A tyrosine, with its flat ring and hydrogen-bonding hydroxyl, stands out among the aspartate-bearing loops of this site on a bacterial cupin domain-containing protein. The binder facing it is a 66-residue minibinder with two helices. Every structure and change in binding described here is computed, not measured.

Target sequence: MAMKKRTTEPKILCGIPQDVDATVLGTHLSDKKDFFERFLLMNEAILQNAPFHVAVHIIKGIATPPDPYVKAHCHPDFDEIGLVIGPKDELEYEIILDGKENRIKSPAAVYIPAGTYHRARALSGNGAYVCILLDPKGPHAANVDIILGTQLTEG

Starting binder sequence: GPATKEEREAVQRKYEDFQKRFEAEVAEMKKNGQSPDLSKATPEVRALMEEVRAEMRAQRAADRAQ

Structure prediction before any mutation:
């Protein structure tokens, strides 16, 4: 069996738009959402032996909090970093960590160890939420149609 | 060595059981004016999540040792 080899060459990767339909992203609810765009920026499908899975929600101006659009979930095999990106106080997010509801404002980072039950939801403003999965395994490493959370089916 | 398919599915089922039970308790906490928190969940739900986390941690360590 060949050992996995990380690239040593610098790369620039263009974001790939992702459909946020629940049939494609298992942790997302099926309703189409107009207030954000989701892009896949990095995984093994885009970059051979990528050490991270990186996705972003571009938040397109929210006046009032939307209903939740992502199921609470956990990642059994890897840690996650969530970044709430924008000018100071201009993007507000709800971050749930093991049930605890936290309201945080840009710029901020959230460290989510493997196994932490969590959910993120934009509350107001505009900016970006970046999700980074550290050294992902299984479907998160290479699957362009990423299934997060509890719906890991046999491959 | 790495967890078998059966072992991974068993952990997944425990996690799904945890998720269902904990979300019901979160709803009850909110109904009673309490701030949701896993530390406030029933002993059974807390124990289930601790078990799931321990099994996930063991599987991650075994996978990375390969």

The tyrosine is the target's Y117. All mutations are in the binder, and each mutant is made from and compared with the working design, the best one so far.

Does Q19V, in helix 1, reduce the binder's affinity for the target?

Prediction: No, it raises it. Glutamine hydrogen-bonds to the backbone of target A72 and rests against Y117. Valine gives up the bond but keeps the ring contact, and the binder shifts its position. A compact nonpolar group may suit the ring better, though the shift makes the cause hard to isolate. Q19V enters the working design.

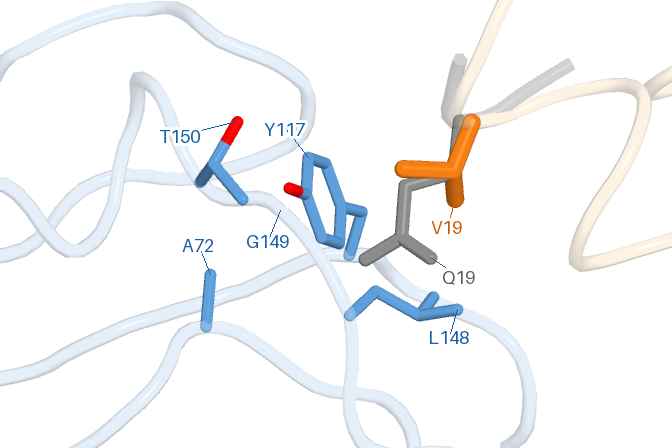
Q19V near target A72 and Y117, with the old side chain gray, the new one orange and target residues blue. The close-ups each come from a single predicted structure, whose polar contacts are dashed; the text follows the consensus of the predictions, so the two can differ.

Following F22M, also in helix 1, how does the binder compare with the working design?

Prediction: It binds far worse. Phenylalanine lies against target D98, G99 and Y117, whereas the methionine mutant cannot be placed reliably on the target. Both are hydrophobic, so the rigid, flat shape of the ring probably matters. F22 stays.

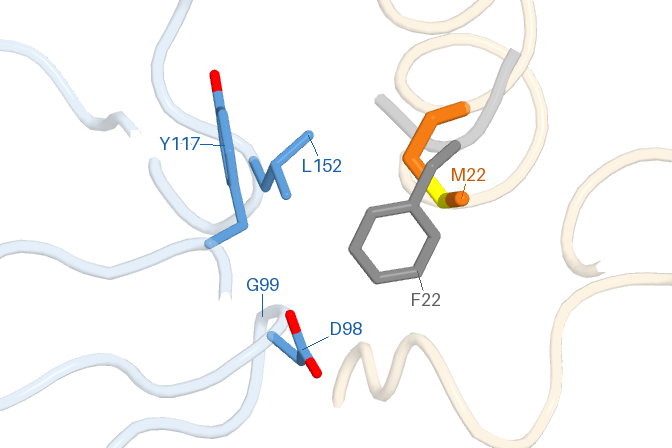
F22M with target D98, G99 and Y117.

How does F18W rate as a change to binding?

Prediction: Beneficial, most likely. F18, in helix 1, touches target Y117 in the starting design but has no consistent contact after Q19V. Tryptophan reaches Y117, plausibly because its larger ring system spans the gap. F18W is carried forward.

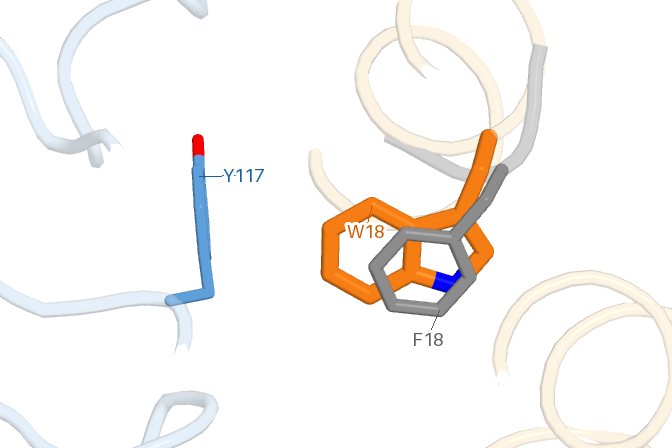
F18W beside target Y117.

True or false: R60Y, in helix 2, makes the binder weaker.

Prediction: True, it becomes much weaker. Arginine lies along target D77, hydrogen-bonds to its backbone and forms a salt bridge with D79. With tyrosine, no dependable binding arrangement emerges. A neutral ring seems a poor substitute for a positive charge on this acidic loop, and R60 remains.

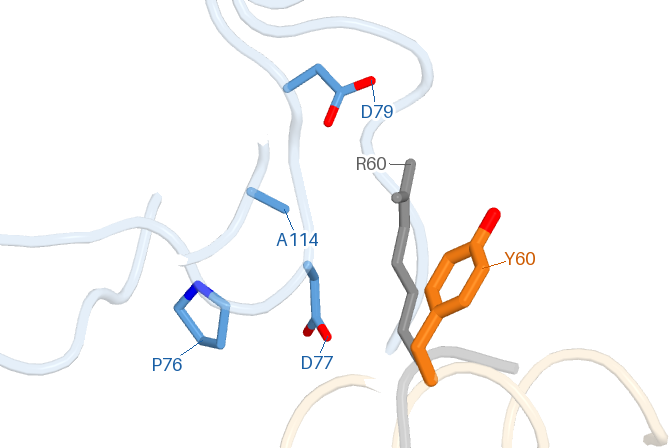
R60Y laid onto the earlier design's pose, near target D77 and D79.

Does R53N, in helix 2, lower affinity?

Prediction: Yes, sharply. Arginine makes a salt bridge with target D98 and a hydrogen bond to the backbone of G115. The asparagine mutant has no clear placement. Although polar, asparagine is short and uncharged, so it probably cannot serve these partners. R53 is kept.

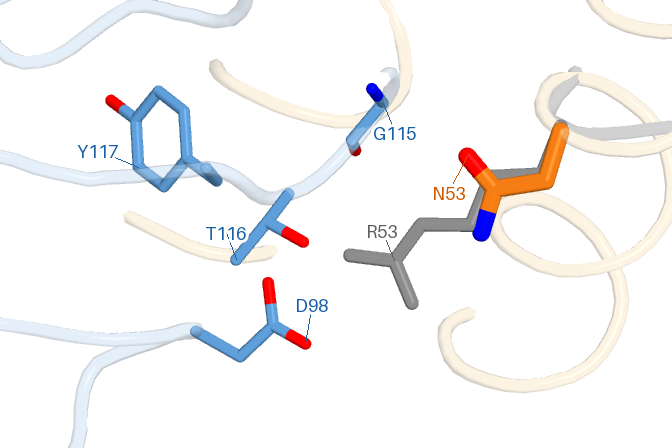
R53N superimposed on the earlier design's pose, with target D98 and G115.

With L38M and Q66R together, how does binding compare with the working design's?

Prediction: It is worse. In the binder's loop, methionine preserves leucine's contact with target D98 and the backbone-to-backbone hydrogen bond to it. At the binder's tail, glutamine has no regular partner, and arginine only grazes target M1 and A2. These contacts do not explain the decline, and neither mutation can be blamed alone. Both are dropped.

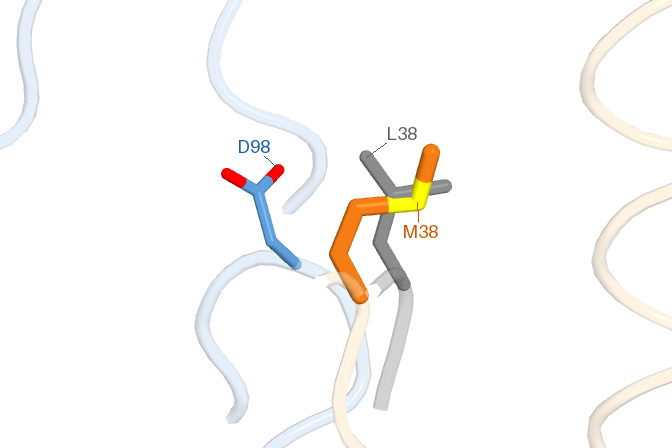
L38M next to target D98.

How should Y15V, in helix 1, be rated?

Prediction: Very harmful, most likely. The binder's tyrosine nestles against target C74, Y117 and L148. With valine, the position of the binder becomes uncertain. A small branched side chain presumably cannot cover the same surface as the ring. Y15 stays.

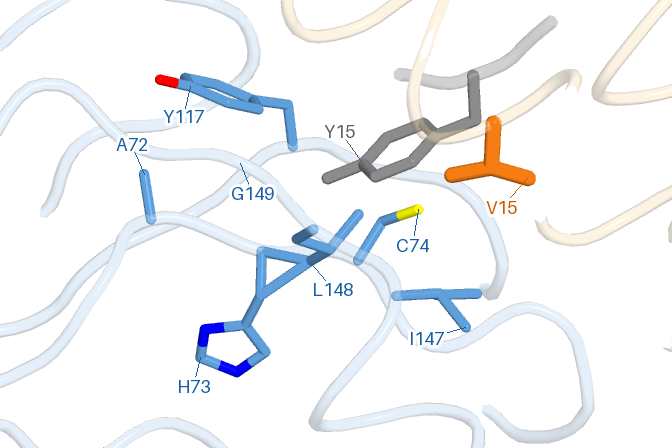
Y15V among target C74, Y117 and L148.

True or false: Y15M weakens binding.

Prediction: True, and by a lot. Methionine keeps target C74 but trades Y117 and L148 for P76, G115 and I147. Elsewhere, binder E23 gains contact with target G149 and hydrogen bonds to T150. Binder M56 loses target C74, binder R64 loses its bond to the backbone of target D77, and binder D63 moves away from the like-charged D77. The ring may be holding the interface in an alignment that a flexible chain cannot maintain. The mutant is set aside.

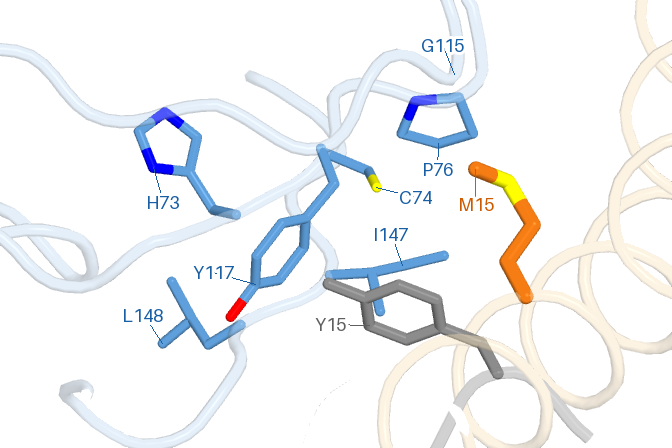
Y15M with target C74, P76, G115, Y117, I147 and L148.

Does R53E cost the binder affinity?

Prediction: Yes, a great deal. Arginine's links to target D98 and G115 give way to a complex that cannot be modelled with confidence. Glutamate would bring a negative charge toward D98 and has no hydrogen to donate to the backbone. Repulsion may contribute, but neutral asparagine also fares badly, so losing arginine may be enough. The working design is unchanged.

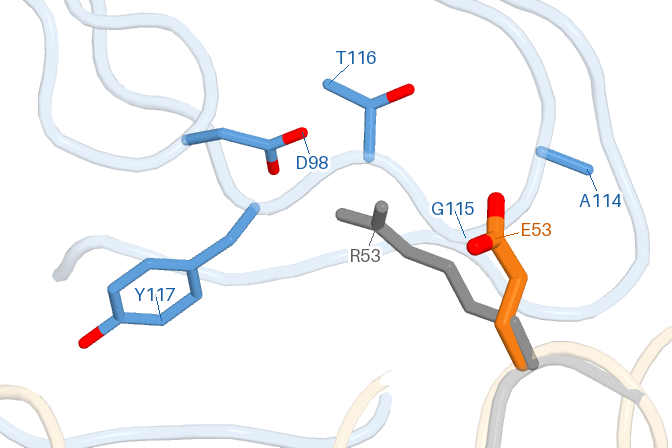
R53E placed on the earlier design's pose, near target D98 and G115.

After W18D, how does the binder measure up to the working design?

Prediction: It binds far worse. Tryptophan leans on target Y117, while the aspartate mutant finds no reliable fit. Aspartate is short, charged and poor at supporting a helix, any of which could count against it. The ranking of tryptophan, then phenylalanine, then aspartate suggests a preference for broad aromatic surface. W18 is retained.

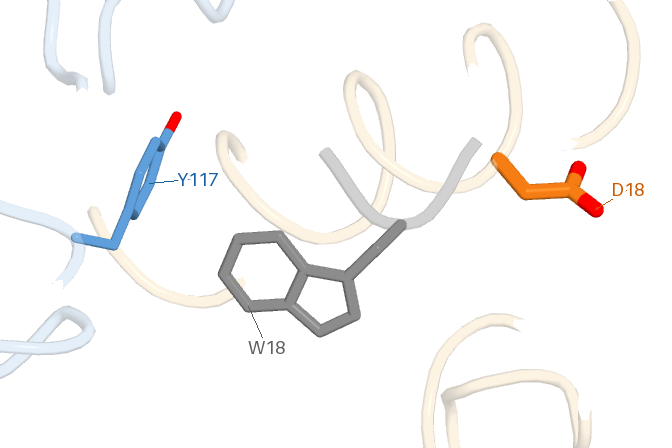
W18D overlaid on the earlier design's pose, beside target Y117.

How does Y15R rate for binding?

Prediction: Strongly harmful, most likely. Tyrosine's packing with target C74, Y117 and L148 is replaced by no well-defined arrangement. Arginine has length, but its charge seems ill suited to these largely nonpolar neighbors. Like valine and methionine, it lacks the aromatic ring that this position appears to need. Y15 remains.

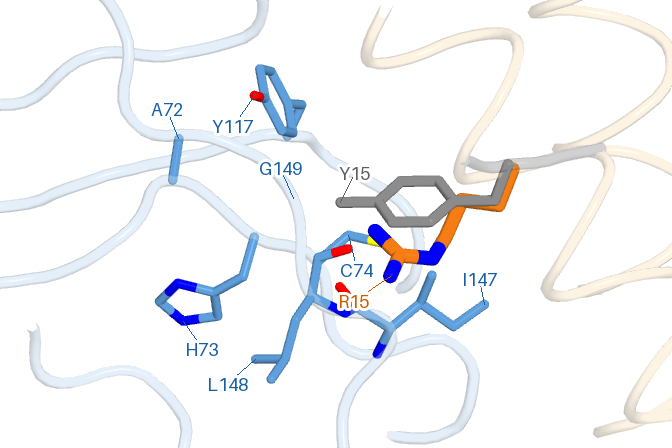
Y15R laid onto the earlier design's pose, among target C74, Y117 and L148.

True or false: T42S and M56W together make a weaker binder.

Prediction: False, it becomes much stronger. Binder position 42, in a loop, makes no lasting target contact as either threonine or serine. In helix 2, methionine touches target C74 and P76, and tryptophan keeps both while extending to G115. A broad ring could cover this proline and glycine surface well, but the mutations are only tested together, so neither can take the credit. Both join the working design.

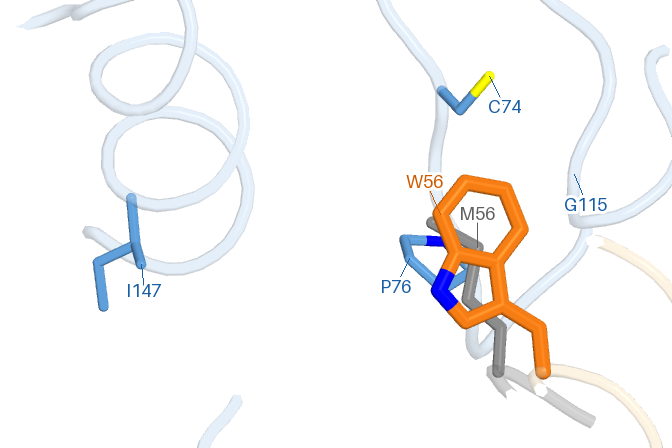
M56W with target C74, P76 and G115.

Does R53W reduce affinity for the target?

Prediction: Yes, severely. Arginine ties target D98 to the G115 backbone, and with tryptophan the binder has no trustworthy placement. Tryptophan is large and can donate a hydrogen bond, but it cannot form the salt bridge, so size is apparently not enough. R53 stays.

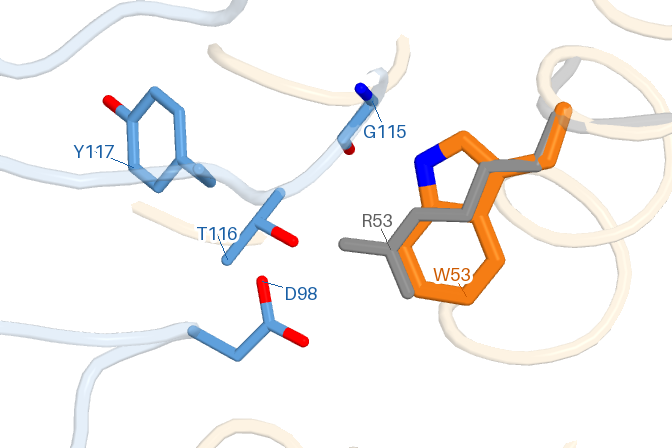
R53W superimposed on the earlier design's pose, near target D98 and G115.

Following L38T and R53K, how does the binder compare with the working design?

Prediction: It binds far worse. Leucine's packing and backbone bond with target D98, and arginine's bonds with D98 and G115, give way to an unresolved complex. Lysine keeps the charge but lacks arginine's forked hydrogen-bonding tip, while threonine offers less nonpolar surface than leucine. Either or both could be responsible, and neither is adopted.

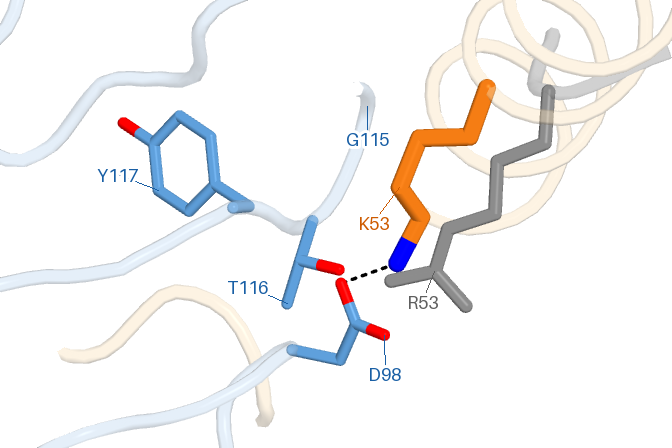
R53K with target D98 and G115.

How should R60M be rated?

Prediction: Harmful, most likely. Methionine still lies along target D77 but loses arginine's bond to that backbone and the salt bridge with D79. Binder R64 also leaves target K137, and binder D63 no longer sits near D77. The decline is smaller than with tyrosine, perhaps because a flexible chain mimics arginine's stem, yet both results point to the value of the charged tip. R60 is kept.

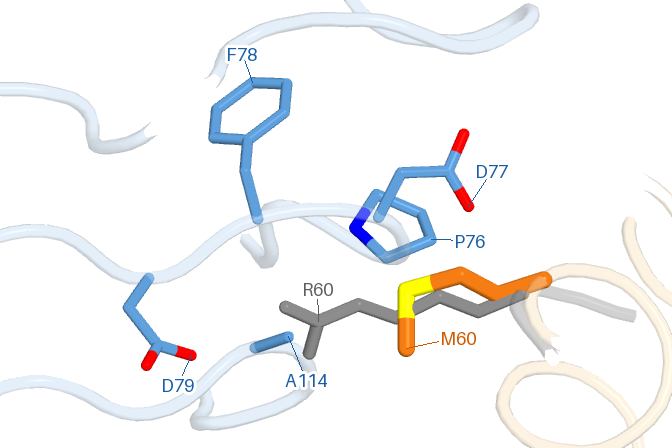
R60M beside target D77 and D79.

True or false: E16L, in helix 1, weakens the binder.

Prediction: False; its binding hardly moves. Glutamate has no steady partner on the target, and leucine picks up a contact with Q151. Touching this polar residue seems to add little, so a new contact need not mean a gain. The working design keeps E16.

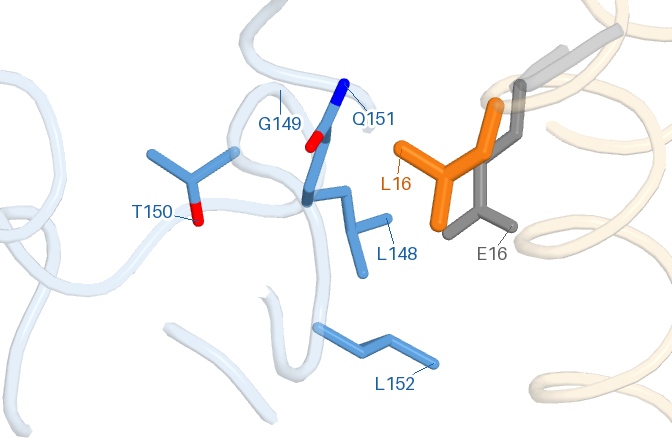
E16L near target Q151.

Does F22S lower the binder's affinity?

Prediction: Yes, greatly. Phenylalanine covers target D98, G99 and Y117, and the serine mutant yields no credible bound arrangement. Small, polar serine would leave that surface uncovered. Together with the methionine result, this suggests that the ring itself is needed. F22 remains.

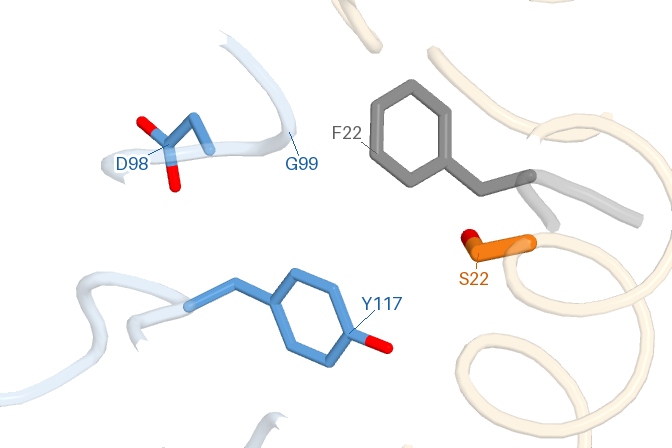
F22S with target D98, G99 and Y117.

With D37S and R53S, how does binding compare with the working design's?

Prediction: It is far worse. D37, in the binder's loop, forms a salt bridge with target K100, and R53 engages D98 and G115. Serines can replace neither charge, and the mutant's placement is unclear. Since R53 substitutions also fare badly alone, the result says little about D37. Both mutations are discarded.

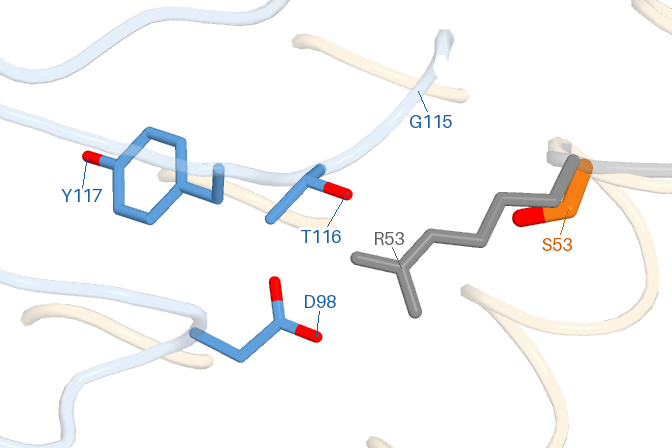
R53S overlaid on the earlier design's pose, near target D98 and G115.

How do F22L and W56F rate as a pair?

Prediction: Very harmful, most likely. F22 meets target D98, G99 and Y117, and W56 meets C74, P76 and G115, but the mutant cannot be positioned with confidence. Leucine removes a ring, and phenylalanine shrinks another. The other F22 mutants make leucine a plausible cause, though the effects cannot be separated. Neither is carried forward.

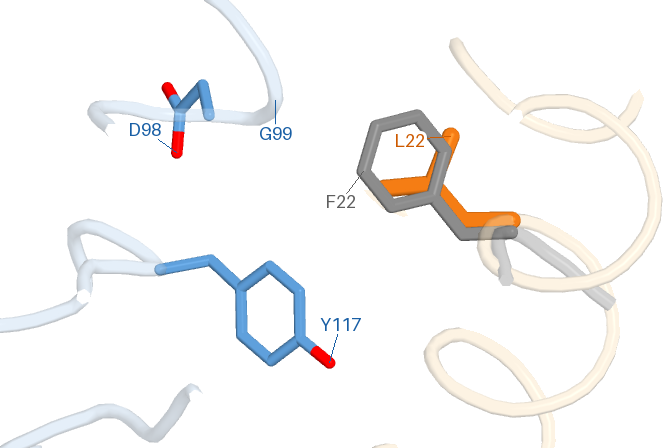
F22L placed on the earlier design's pose, with target D98, G99 and Y117.

The best design overall carries F18W, Q19V, T42S and M56W. It is predicted to bind far better than the starting design, with a confidently modelled interface.

Final binder sequence: GPATKEEREAVQRKYEDWVKRFEAEVAEMKKNGQSPDLSKASPEVRALMEEVRAEWRAQRAADRAQ

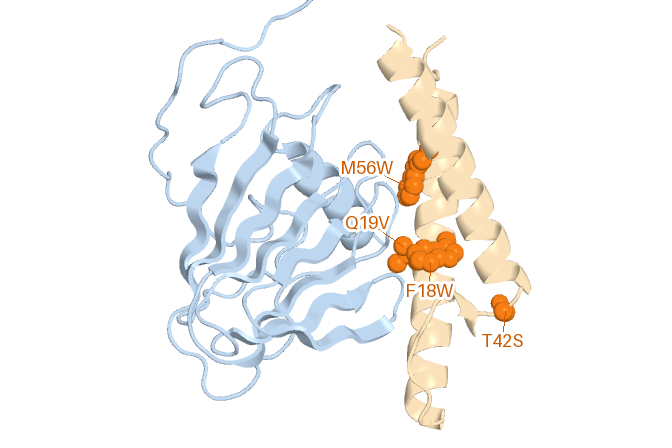
The whole final complex, with the target pale blue, the binder pale orange and side chains that differ from the start shown as orange spheres.

Around target Y117, the predictions favor aromatic and nonpolar side chains: tryptophan at binder position 18, valine at 19 and phenylalanine at 22. They favor tyrosine at 15, which in the final model touches target C74 and hydrogen-bonds to its backbone. Tryptophan at 56 covers target C74, P76 and G115, though its benefit is seen only alongside T42S.

For the target's acidic loops, they favor arginine at binder position 53, facing D98 and the G115 backbone, and at 60, facing D77 and D79. The final model also pairs binder E23, K30, D37, L38 and R64 with target Y117, E101, K100, D98 and D135 respectively, although none is tested alone.

The predictions argue against removing the rings at 15, 18 or 22 and against replacing the arginines at 53 or 60, while a nonpolar side chain at 16 offers no clear gain.